The target is the CRISPR-associated endoribonuclease Cas2 from Erysipelotrichaceae.

Target sequence: MRLMVAFDLPMVSKRDKRVYTKFRKFLMDDGFIMMQFSVYTRFCRNQADADKHIQRVKSNSPDTGNVRILSITEKQFEDMLLIVGTAIPTGREVDKKFTLVIE

Starting nanobody binder, numbered sequentially along the chain: QVQLVESGGGSVQAGGSLRLSCAASGKIGSDYYLGWFRQAPGKEREGVAALNLAFGTTYYADSVKGRFTVSLDNAKNTVYLQMNSLKPEDTALYYCAAYNPGTPSGGGEVEADYWGQGTQVTVSA

In silico complex, binder last:
């Protein structure tokens, strides 16, 4: 199963940028991968693993803007259509077929 | 290439209203904020309001909350700043900007990819 986090944060002041950067860093340190701007996904082994990471996102979310989280099946994630644009590698078979190299 | 052109600046007495426009030529990606910044003489440029293009949400500096409203007309590629209950301290050169906060930058400041030339707003006591 996958967790999807979508967020929309204030971006008016220098403090707003710091809050944005801190939350993005938390998501990446917690094993989320950017799928597209402000949309991050994480593989979870089971519901217990998903519930743990949902609580971590709740605890680390800023108190401004909007943060949303959705749990989906791996089948639903694999069936996601990319209508326009170029796919960012999602770590599917990360040890064999795809290596995510983003510098 | 995106160009931003502001208009609608002018002089008004305190308590008055003005509406600024920012016309965009070219395509701005949905991963951008469109925002209004201002710079008063002898002061640093400061953020006033922002619109997140991905979600259509708006954000404001505390000093303008409840008085200023940003909106978007997609058909005209134009962002508006409605300024009500204007105060002398709102006197500044107002800039439209397009920026992507996901771009790495030093100093933690909001840096814009595109800036307009600015439009002057003067509020008399």
């Amino acid at each position: 199963m996958r967790l999807m986090v979508a967020f929309d944060l204030p971006m008016v002041s220098k403090r707003d940028k710091r809050v944005y950067t801190k939350f993005r860093k938390f998501l990446m340190d917690d094993g989320f991968i950017m799928m597209q701007f402000s949309v991050y996904t994480r593989f979870c082994r089971n519901q217990a693993d998903a519930d743990k990471h949902i609580q971590r996102v709740k605890s680390n979310s800023p108190d401004t803007g909007n943060v949303r989280i959705l749990s989906i099946t791996e089948k639903q994630f694999e069936d996601m259509l990319l209508i326009v644009g170029t796919a960012i590698p999602t770590g599917r078979e990360v040890d064999k077929k795809f290596t995510l190299v983003i510098e | 290439q995106v160009q931003l052109v502001e208009s609608g600046g002018g002089s008004v007495q305190a308590g008055g209203s003005l509406r600024l426009s920012c016309a965009a030529s070219g395509k701005i990606g949905s991963d951008y904020y469109l925002g209004w910044f201002r710079q008063a003489p002898g002061k640093e440029r400061e953020g006033v309001a922002a619109l997140n293009l991905a979600f259509g949400t708006t954000y404001y500096a505390d000093s303008v909350k409840g008085r200023f409203t940003v909106s978007l007309d997609n058909a005209k590629n134009t962002v508006y700043l409605q300024m009500n209950s204007l105060k002398p301290e709102d006197t500044a050169l107002y800039y439209c900007a397009a920026y992507n906060p996901g771009t790495p930058s030093g100093g933690g400041e909001v840096e814009a990819d595109y800036w307009g030339q600015g439009t002057q707003v003067t509020v008399s006591a």

All structures and binding effects described here come from computation rather than measurement.

## Trial 1: Y33F

The binder's Y33, in CDR1, rests against target M11 and hydrogen-bonds to the backbone of target L9. Does Y33F, which removes its hydroxyl, hurt binding?

No, predicted binding is essentially unchanged, and the starting design remains the current lead. F33 gives up the hydrogen bond but still lies against M11, suggesting that the ring matters more than the hydroxyl.

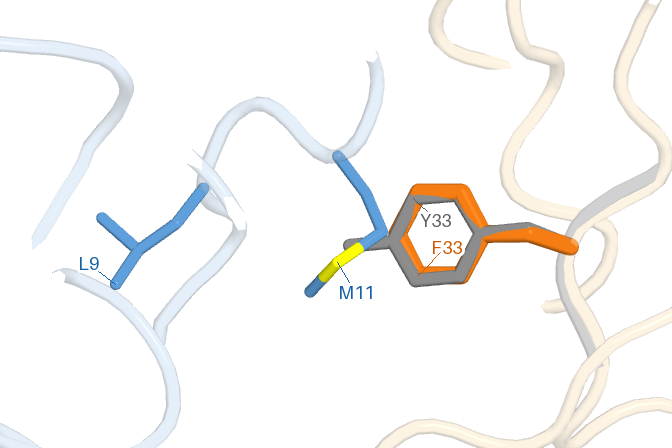
Y33F is shown beside target L9 and M11, with the old side chain gray, the new one orange and target residues blue. Throughout, dashed lines are the polar contacts of just the one model drawn; a bond that most other predictions lack is treated as absent in the text.

## Trial 2: Y33H

Y33H puts a smaller, more polar ring where tyrosine meets target L9 and M11. Would you expect it to help the binder engage the target?

No, it is predicted to hinder engagement, and the variant has no reliable placement on Cas2. Histidine can form hydrogen bonds, but it is probably a poorer partner for the nonpolar methionine side chain.

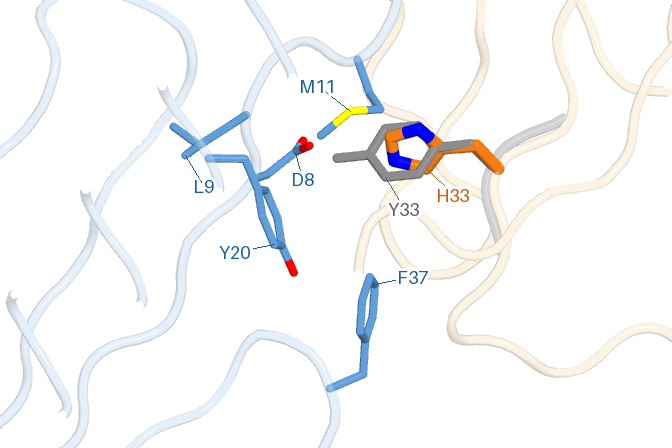
Y33H is overlaid on the earlier pose, near target L9, M11, Y20 and F37.

## Trial 3: F55Y

In CDR2, the binder's F55 lies against target D8. Compare the F55Y variant with the current lead: which binds more tightly?

Neither; they look equivalent in the prediction, so F55 stays. Tyrosine keeps the contact with D8, and its added hydroxyl appears to contribute little.

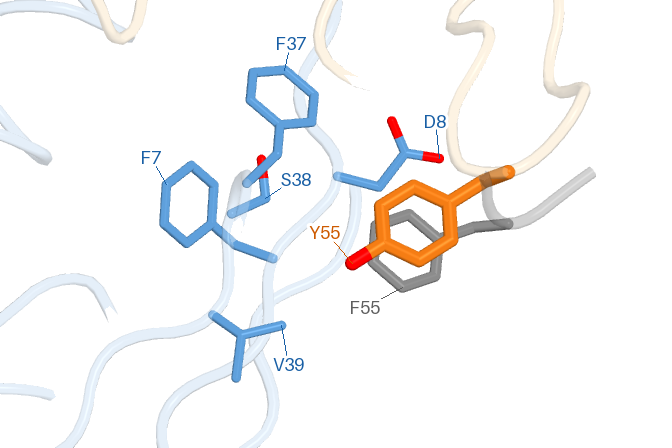
F55Y is shown with target F7, D8, F37, S38 and V39.

## Trial 4: F55N

F55N exchanges that same ring beside target D8 for a small amide. Will it let the binder engage the target more strongly?

No, less strongly, according to the prediction, and no convincing bound arrangement emerges. Since phenylalanine and tyrosine perform alike, the broad aromatic surface they share is probably what asparagine lacks.

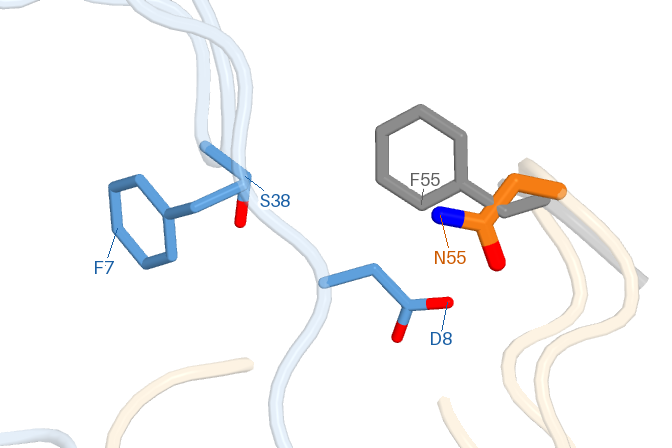
F55N is overlaid on the earlier pose, beside target F7, D8 and S38.

## Trial 5: P101L

The binder's P101, in CDR3, nestles against target M11, Y20 and F37. Should the P101L variant be considered a downgrade from the current lead?

Yes, it is a predicted downgrade, and its position on the target becomes uncertain. Although leucine suits a hydrophobic patch chemically, it reaches farther than proline and may not fit the available space.

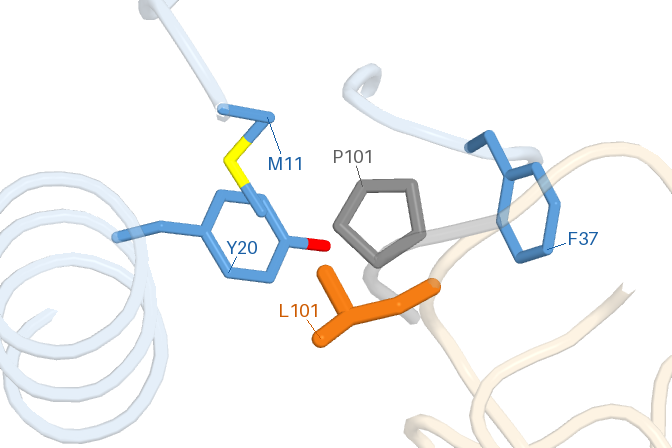
P101L is shown with target M11, Y20 and F37.

## Trial 6: Y59I

The binder's Y59, in CDR2, hydrogen-bonds to target D8 and lies along target D8, L9 and P10. Is Y59I worth making?

Probably not; binding is predicted to fall. The modelled complex is too uncertain to assign new contacts. Isoleucine removes the ring and hydroxyl together, so this trial alone cannot tell which loss matters.

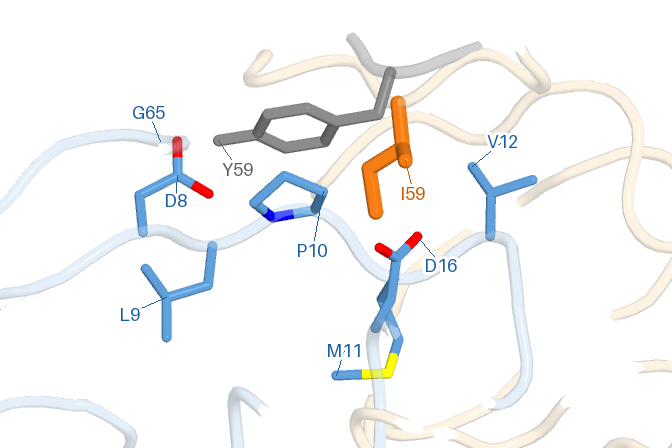
Y59I is overlaid on the earlier pose, near target D8, L9 and P10.

## Trial 7: Y33W

Back in CDR1, Y33W enlarges the binder side chain that touches target M11 and bonds to the target's L9 backbone. Does it hurt binding?

Yes, it hurts predicted binding, leaving no dependable pose. Tryptophan may be too bulky here. Taken with the phenylalanine and histidine results, this suggests a site suited to a single six-membered ring.

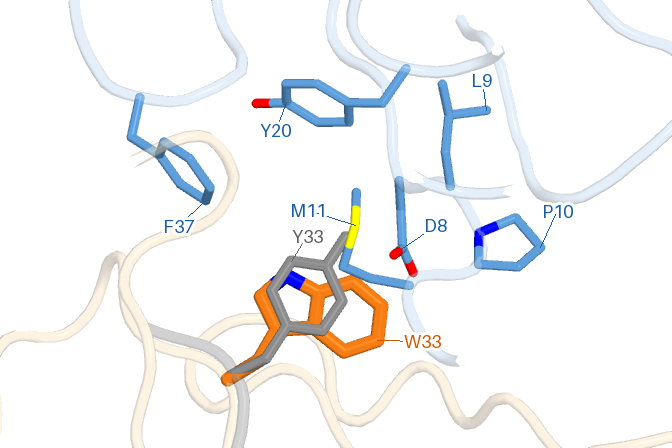
Y33W is overlaid on the earlier pose, near target L9, M11, Y20 and F37.

## Trial 8: G108Y

The binder's G108, in CDR3, only grazes target K17. Would you expect G108Y to help engagement?

No, computed engagement seems unaffected, and glycine stays. The tyrosine does settle against K17, as aromatic rings often do along a lysine's carbon chain, but the added contact brings no clear benefit.

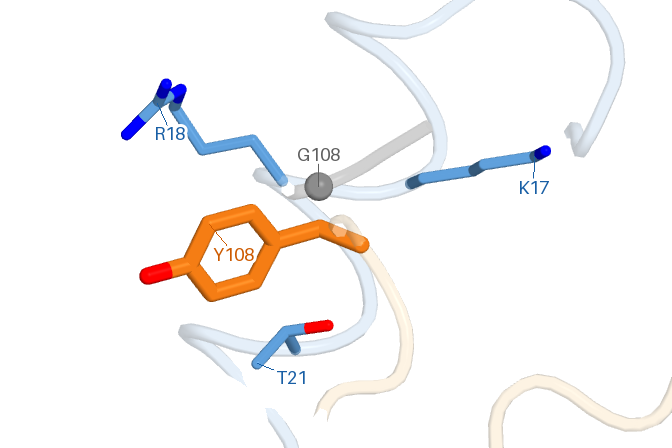
G108Y is shown with target K17, R18 and T21.

## Trial 9: P101S

P101S places a small polar residue where the binder's proline meets target M11, Y20 and F37. Will it make the binder engage more strongly?

No, about as strongly in the prediction, so proline is retained. The binder adopts a different pose, in which S101 has no lasting contact with the target. That rearrangement may compensate for the lost packing, and the tolerance of serine fits the idea that leucine's problem is size.

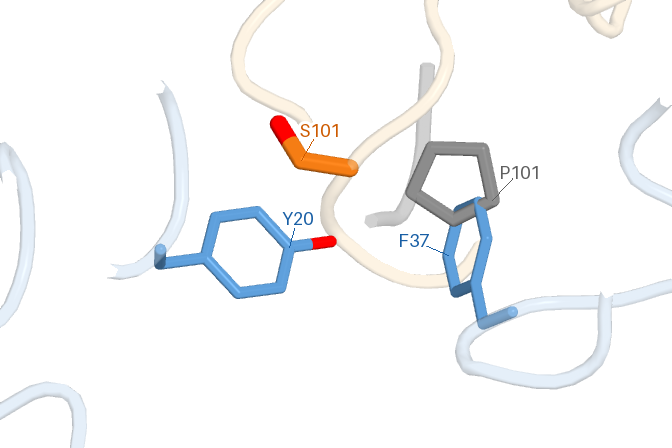
P101S is shown near target Y20 and F37, with the old binder overlaid on the new pose.

## Trial 10: T103Y

The binder's T103, in CDR3, makes no consistent contact with Cas2. Between the T103Y variant and the current lead, which binds more tightly?

Neither; their predicted binding is comparable, and threonine stays. The larger tyrosine just brushes target R24, apparently too lightly to matter.

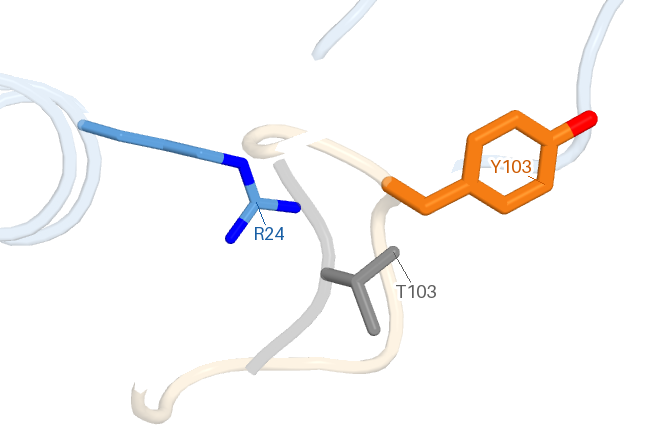
T103Y is shown near target R24, with the old binder overlaid on the new pose.

## Trial 11: S105G

Farther along CDR3, the binder's S105 also lacks a regular partner on the target. Should S105G count as a downgrade?

No, it is predicted to be a lateral move and is not carried forward. Glycine finds no partner either, and any extra loop flexibility seems to have little effect.

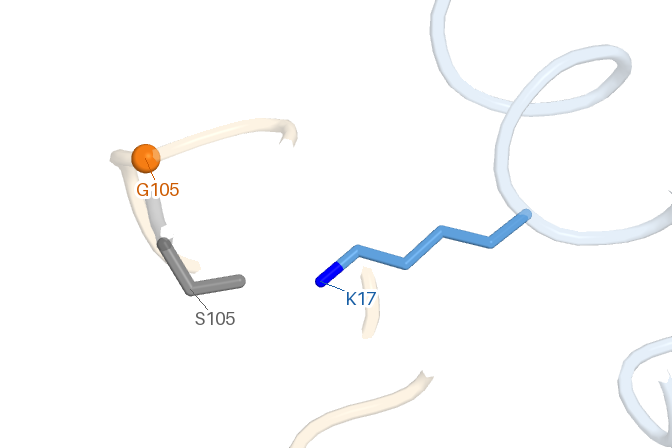
S105G is shown with target K17.

## Trial 12: G102Q

The binder's G102, in CDR3, hydrogen-bonds through its backbone to target R24. Is giving it a side chain with G102Q worth it?

Probably, yes. A gain in binding is predicted, and this variant becomes the current lead. Q102 hydrogen-bonds to R24 and presses against both R24 and target F37. Glutamine likely suits this mixed surface because its carbon chain supplies packing while its amide offers arginine a polar partner.

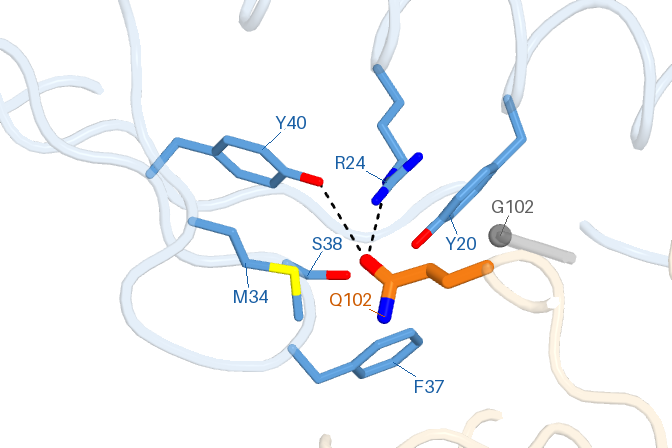
G102Q is shown near target Y20, R24 and F37, with the old binder overlaid on the new pose.

## Trial 13: K27I

The binder's K27, in CDR1, has no persistent contact with the target. Does K27I, added to the G102Q design, hurt binding?

No, computed binding is essentially unchanged, and lysine stays. Isoleucine does not engage the target either, which probably explains why trading a charge for a hydrophobic group matters so little.

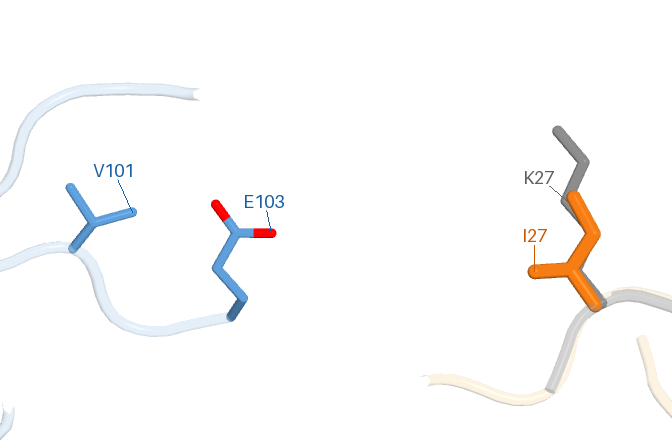
K27I is shown with target V101 and E103.

## Trial 14: Y59F

In the current lead, Y59 covers target D8, L9 and P10 and hydrogen-bonds to the side chain and backbone of D8. Would you expect Y59F to help engagement?

Yes, it is predicted to help, making Y59F/G102Q the current lead. F59 preserves the packing without the hydrogen bonds, and binder E111 gains a contact with target K14. Given the loss with isoleucine, the flat ring appears to be the useful part. The hydroxyl's bonds may not repay the cost of shedding water, though the contacts alone do not establish this.

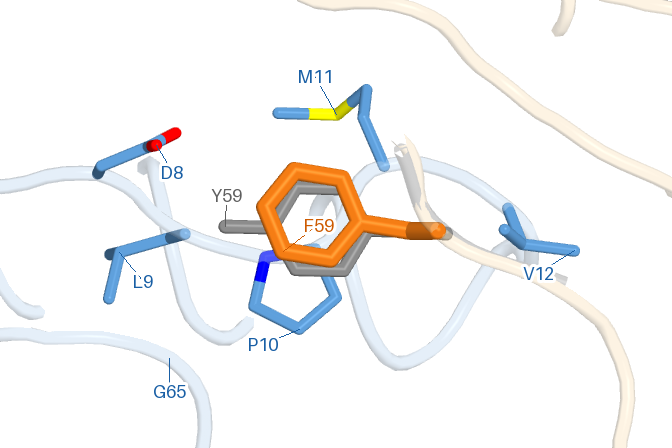
Y59F is shown with the target stretch from D8 to V12 and target G65.

## Trial 15: G108D

The binder's G108 still only skims target K17, and G108D brings a negative charge to this basic helix. Which binds more tightly, the variant or the current lead?

Neither; the predictions are much alike, so glycine stays. D108 makes only glancing contact with target K14. Elsewhere, binder E44 gains a salt bridge to K14, binder Y99 bonds to the target's M11 backbone, and the binder's P101 backbone bonds to K17. Meanwhile, Y99 leaves K17, and binder E111 loses its contacts with K14 and K17. These changes may cancel out.

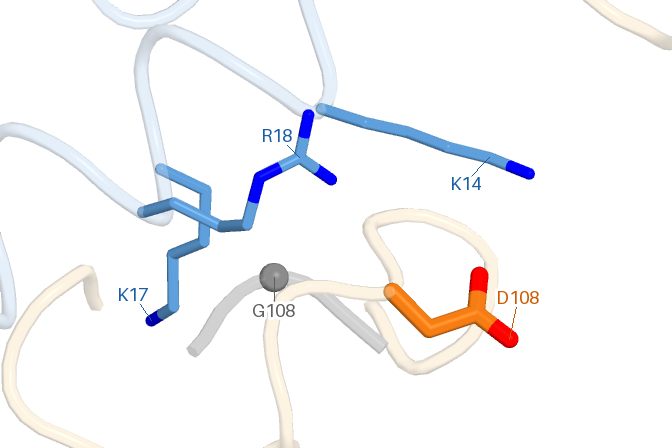
G108D is shown with target K14, K17 and R18.

## Trial 16: G107Q

The binder's neighbouring G107 lightly touches target R18 and T21. Will G107Q let it engage the target more strongly?

No, expected binding is about as strong, and the current lead stands. Q107 forms no sustained contact. Unlike glutamine at binder position 102, it apparently has no well-placed surface to settle on.

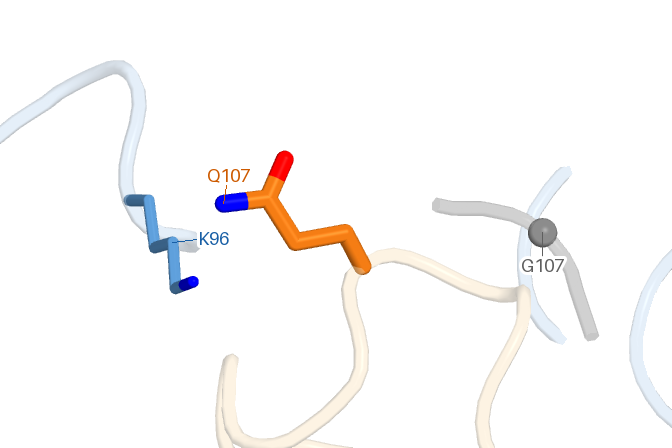
G107Q is shown with target K96, with the old binder overlaid on the new pose.

## Trial 17: N52R

The binder's N52, in CDR2, hydrogen-bonds to target D8. N52R offers that aspartate a positive charge. Should it be considered a downgrade?

Yes, a large predicted downgrade, with no trustworthy bound structure. Arginine is probably too long for a spot where binder F55, T57 and F59 already surround D8. Opposite charges are of little use if the side chain cannot fit.

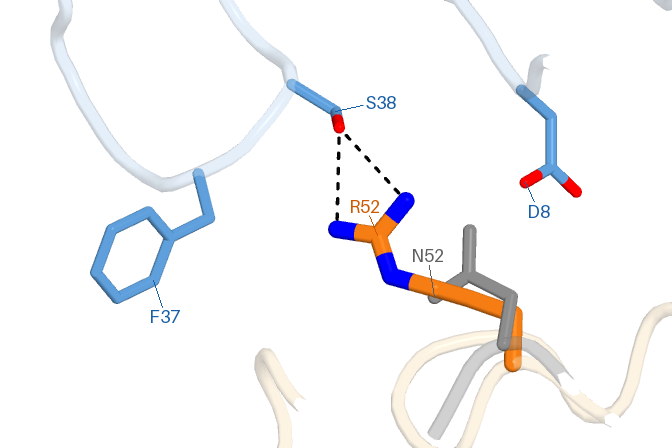
N52R is shown with target D8, F37 and S38.

## Trial 18: V110I

In the current lead, CDR3 residue V110 makes only faint contact with target K17. Is adding one carbon with V110I worth it?

Probably, yes. Binding is predicted to improve, and Y59F/G102Q/V110I becomes the current lead. The pose shifts, and I110 sits against target M11, V12 and K17, plausibly filling nonpolar space that valine leaves open.

Binder Y99 trades its contact with K17 for a hydrogen bond to the M11 backbone. The binder's P101 backbone bonds to K17 and its Q102 reaches target Y20, while its E111 lets go of target K14 and K17. The gain may therefore owe something to this wider adjustment.

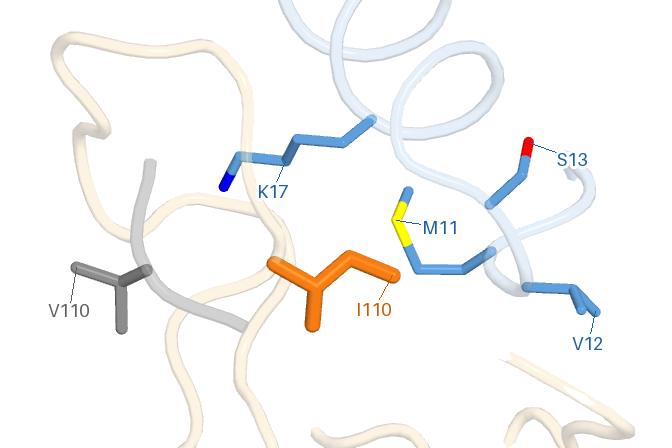
V110I is shown with target M11, V12, S13 and K17, with the old binder overlaid on the new pose.

## Trial 19: Q102G

The binder's Q102 now lies against target Y20, R24 and F37 and hydrogen-bonds to R24. With F59 and I110 in place, does the reversal Q102G hurt binding?

Yes, predicted binding drops sharply, so glutamine stays. Glycine only grazes Y20 and R24, losing the hydrogen bond and the F37 contact. This supports a substantial role for the glutamine side chain in the shifted pose.

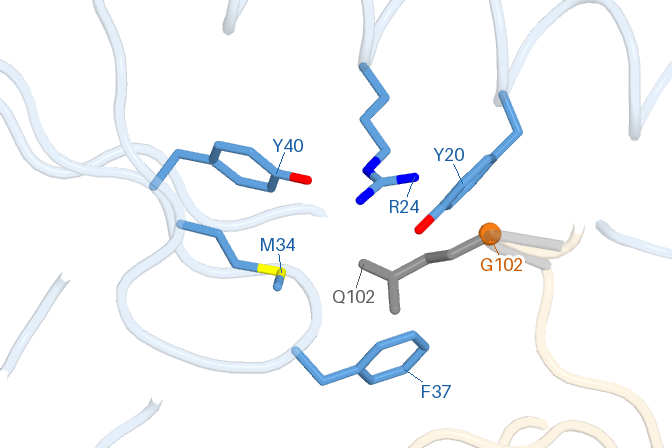
Q102G is shown with target Y20, R24, M34, F37 and Y40.

## The resulting design

The best design overall is Y59F/G102Q/V110I. It is predicted to bind far better than the starting nanobody, and its interface is modelled with confidence.

Final sequence: QVQLVESGGGSVQAGGSLRLSCAASGKIGSDYYLGWFRQAPGKEREGVAALNLAFGTTFYADSVKGRFTVSLDNAKNTVYLQMNSLKPEDTALYYCAAYNPQTPSGGGEIEADYWGQGTQVTVSA

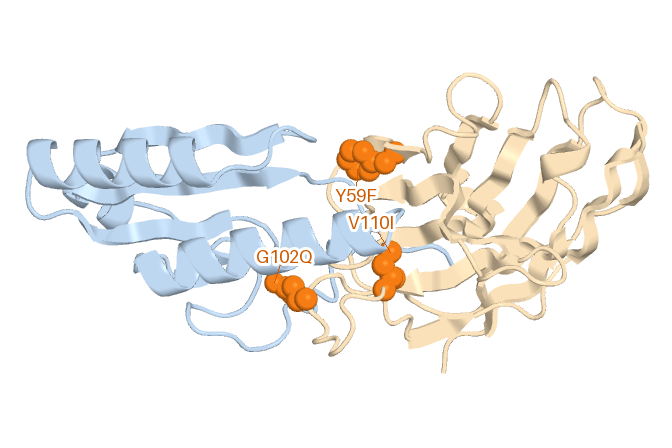
The whole complex shows the target in pale blue and the binder in pale orange, with the Y59F/G102Q/V110I side chains as orange spheres.

## What this target wants from a binder

Along the target loop from D8 to V12, the predictions favor close-fitting aromatic rings. Binder positions 33 and 55 accept phenylalanine or tyrosine, while position 59 does best with phenylalanine. Compact polar residues, the binder's N52 and T57, supply hydrogen bonds to target D8, and binder Y99 bonds to the target's M11 backbone, although T57 and Y99 are untested.

In CDR3, the predictions favor glutamine at 102, spanning target Y20, R24 and F37, and isoleucine at 110, against target M11, V12 and K17. Position 101 appears to need a small residue: proline fits, and serine is tolerated in a different pose.

They disfavor extra bulk within the interface, as in Y33W, P101L and especially N52R, and the loss of a six-membered ring, as in Y33H, F55N and Y59I. The substitutions tried at peripheral binder positions 27, 103, 105, 107 and 108 make little difference. The predicted gains come from refining the fit of residues that already meet the target.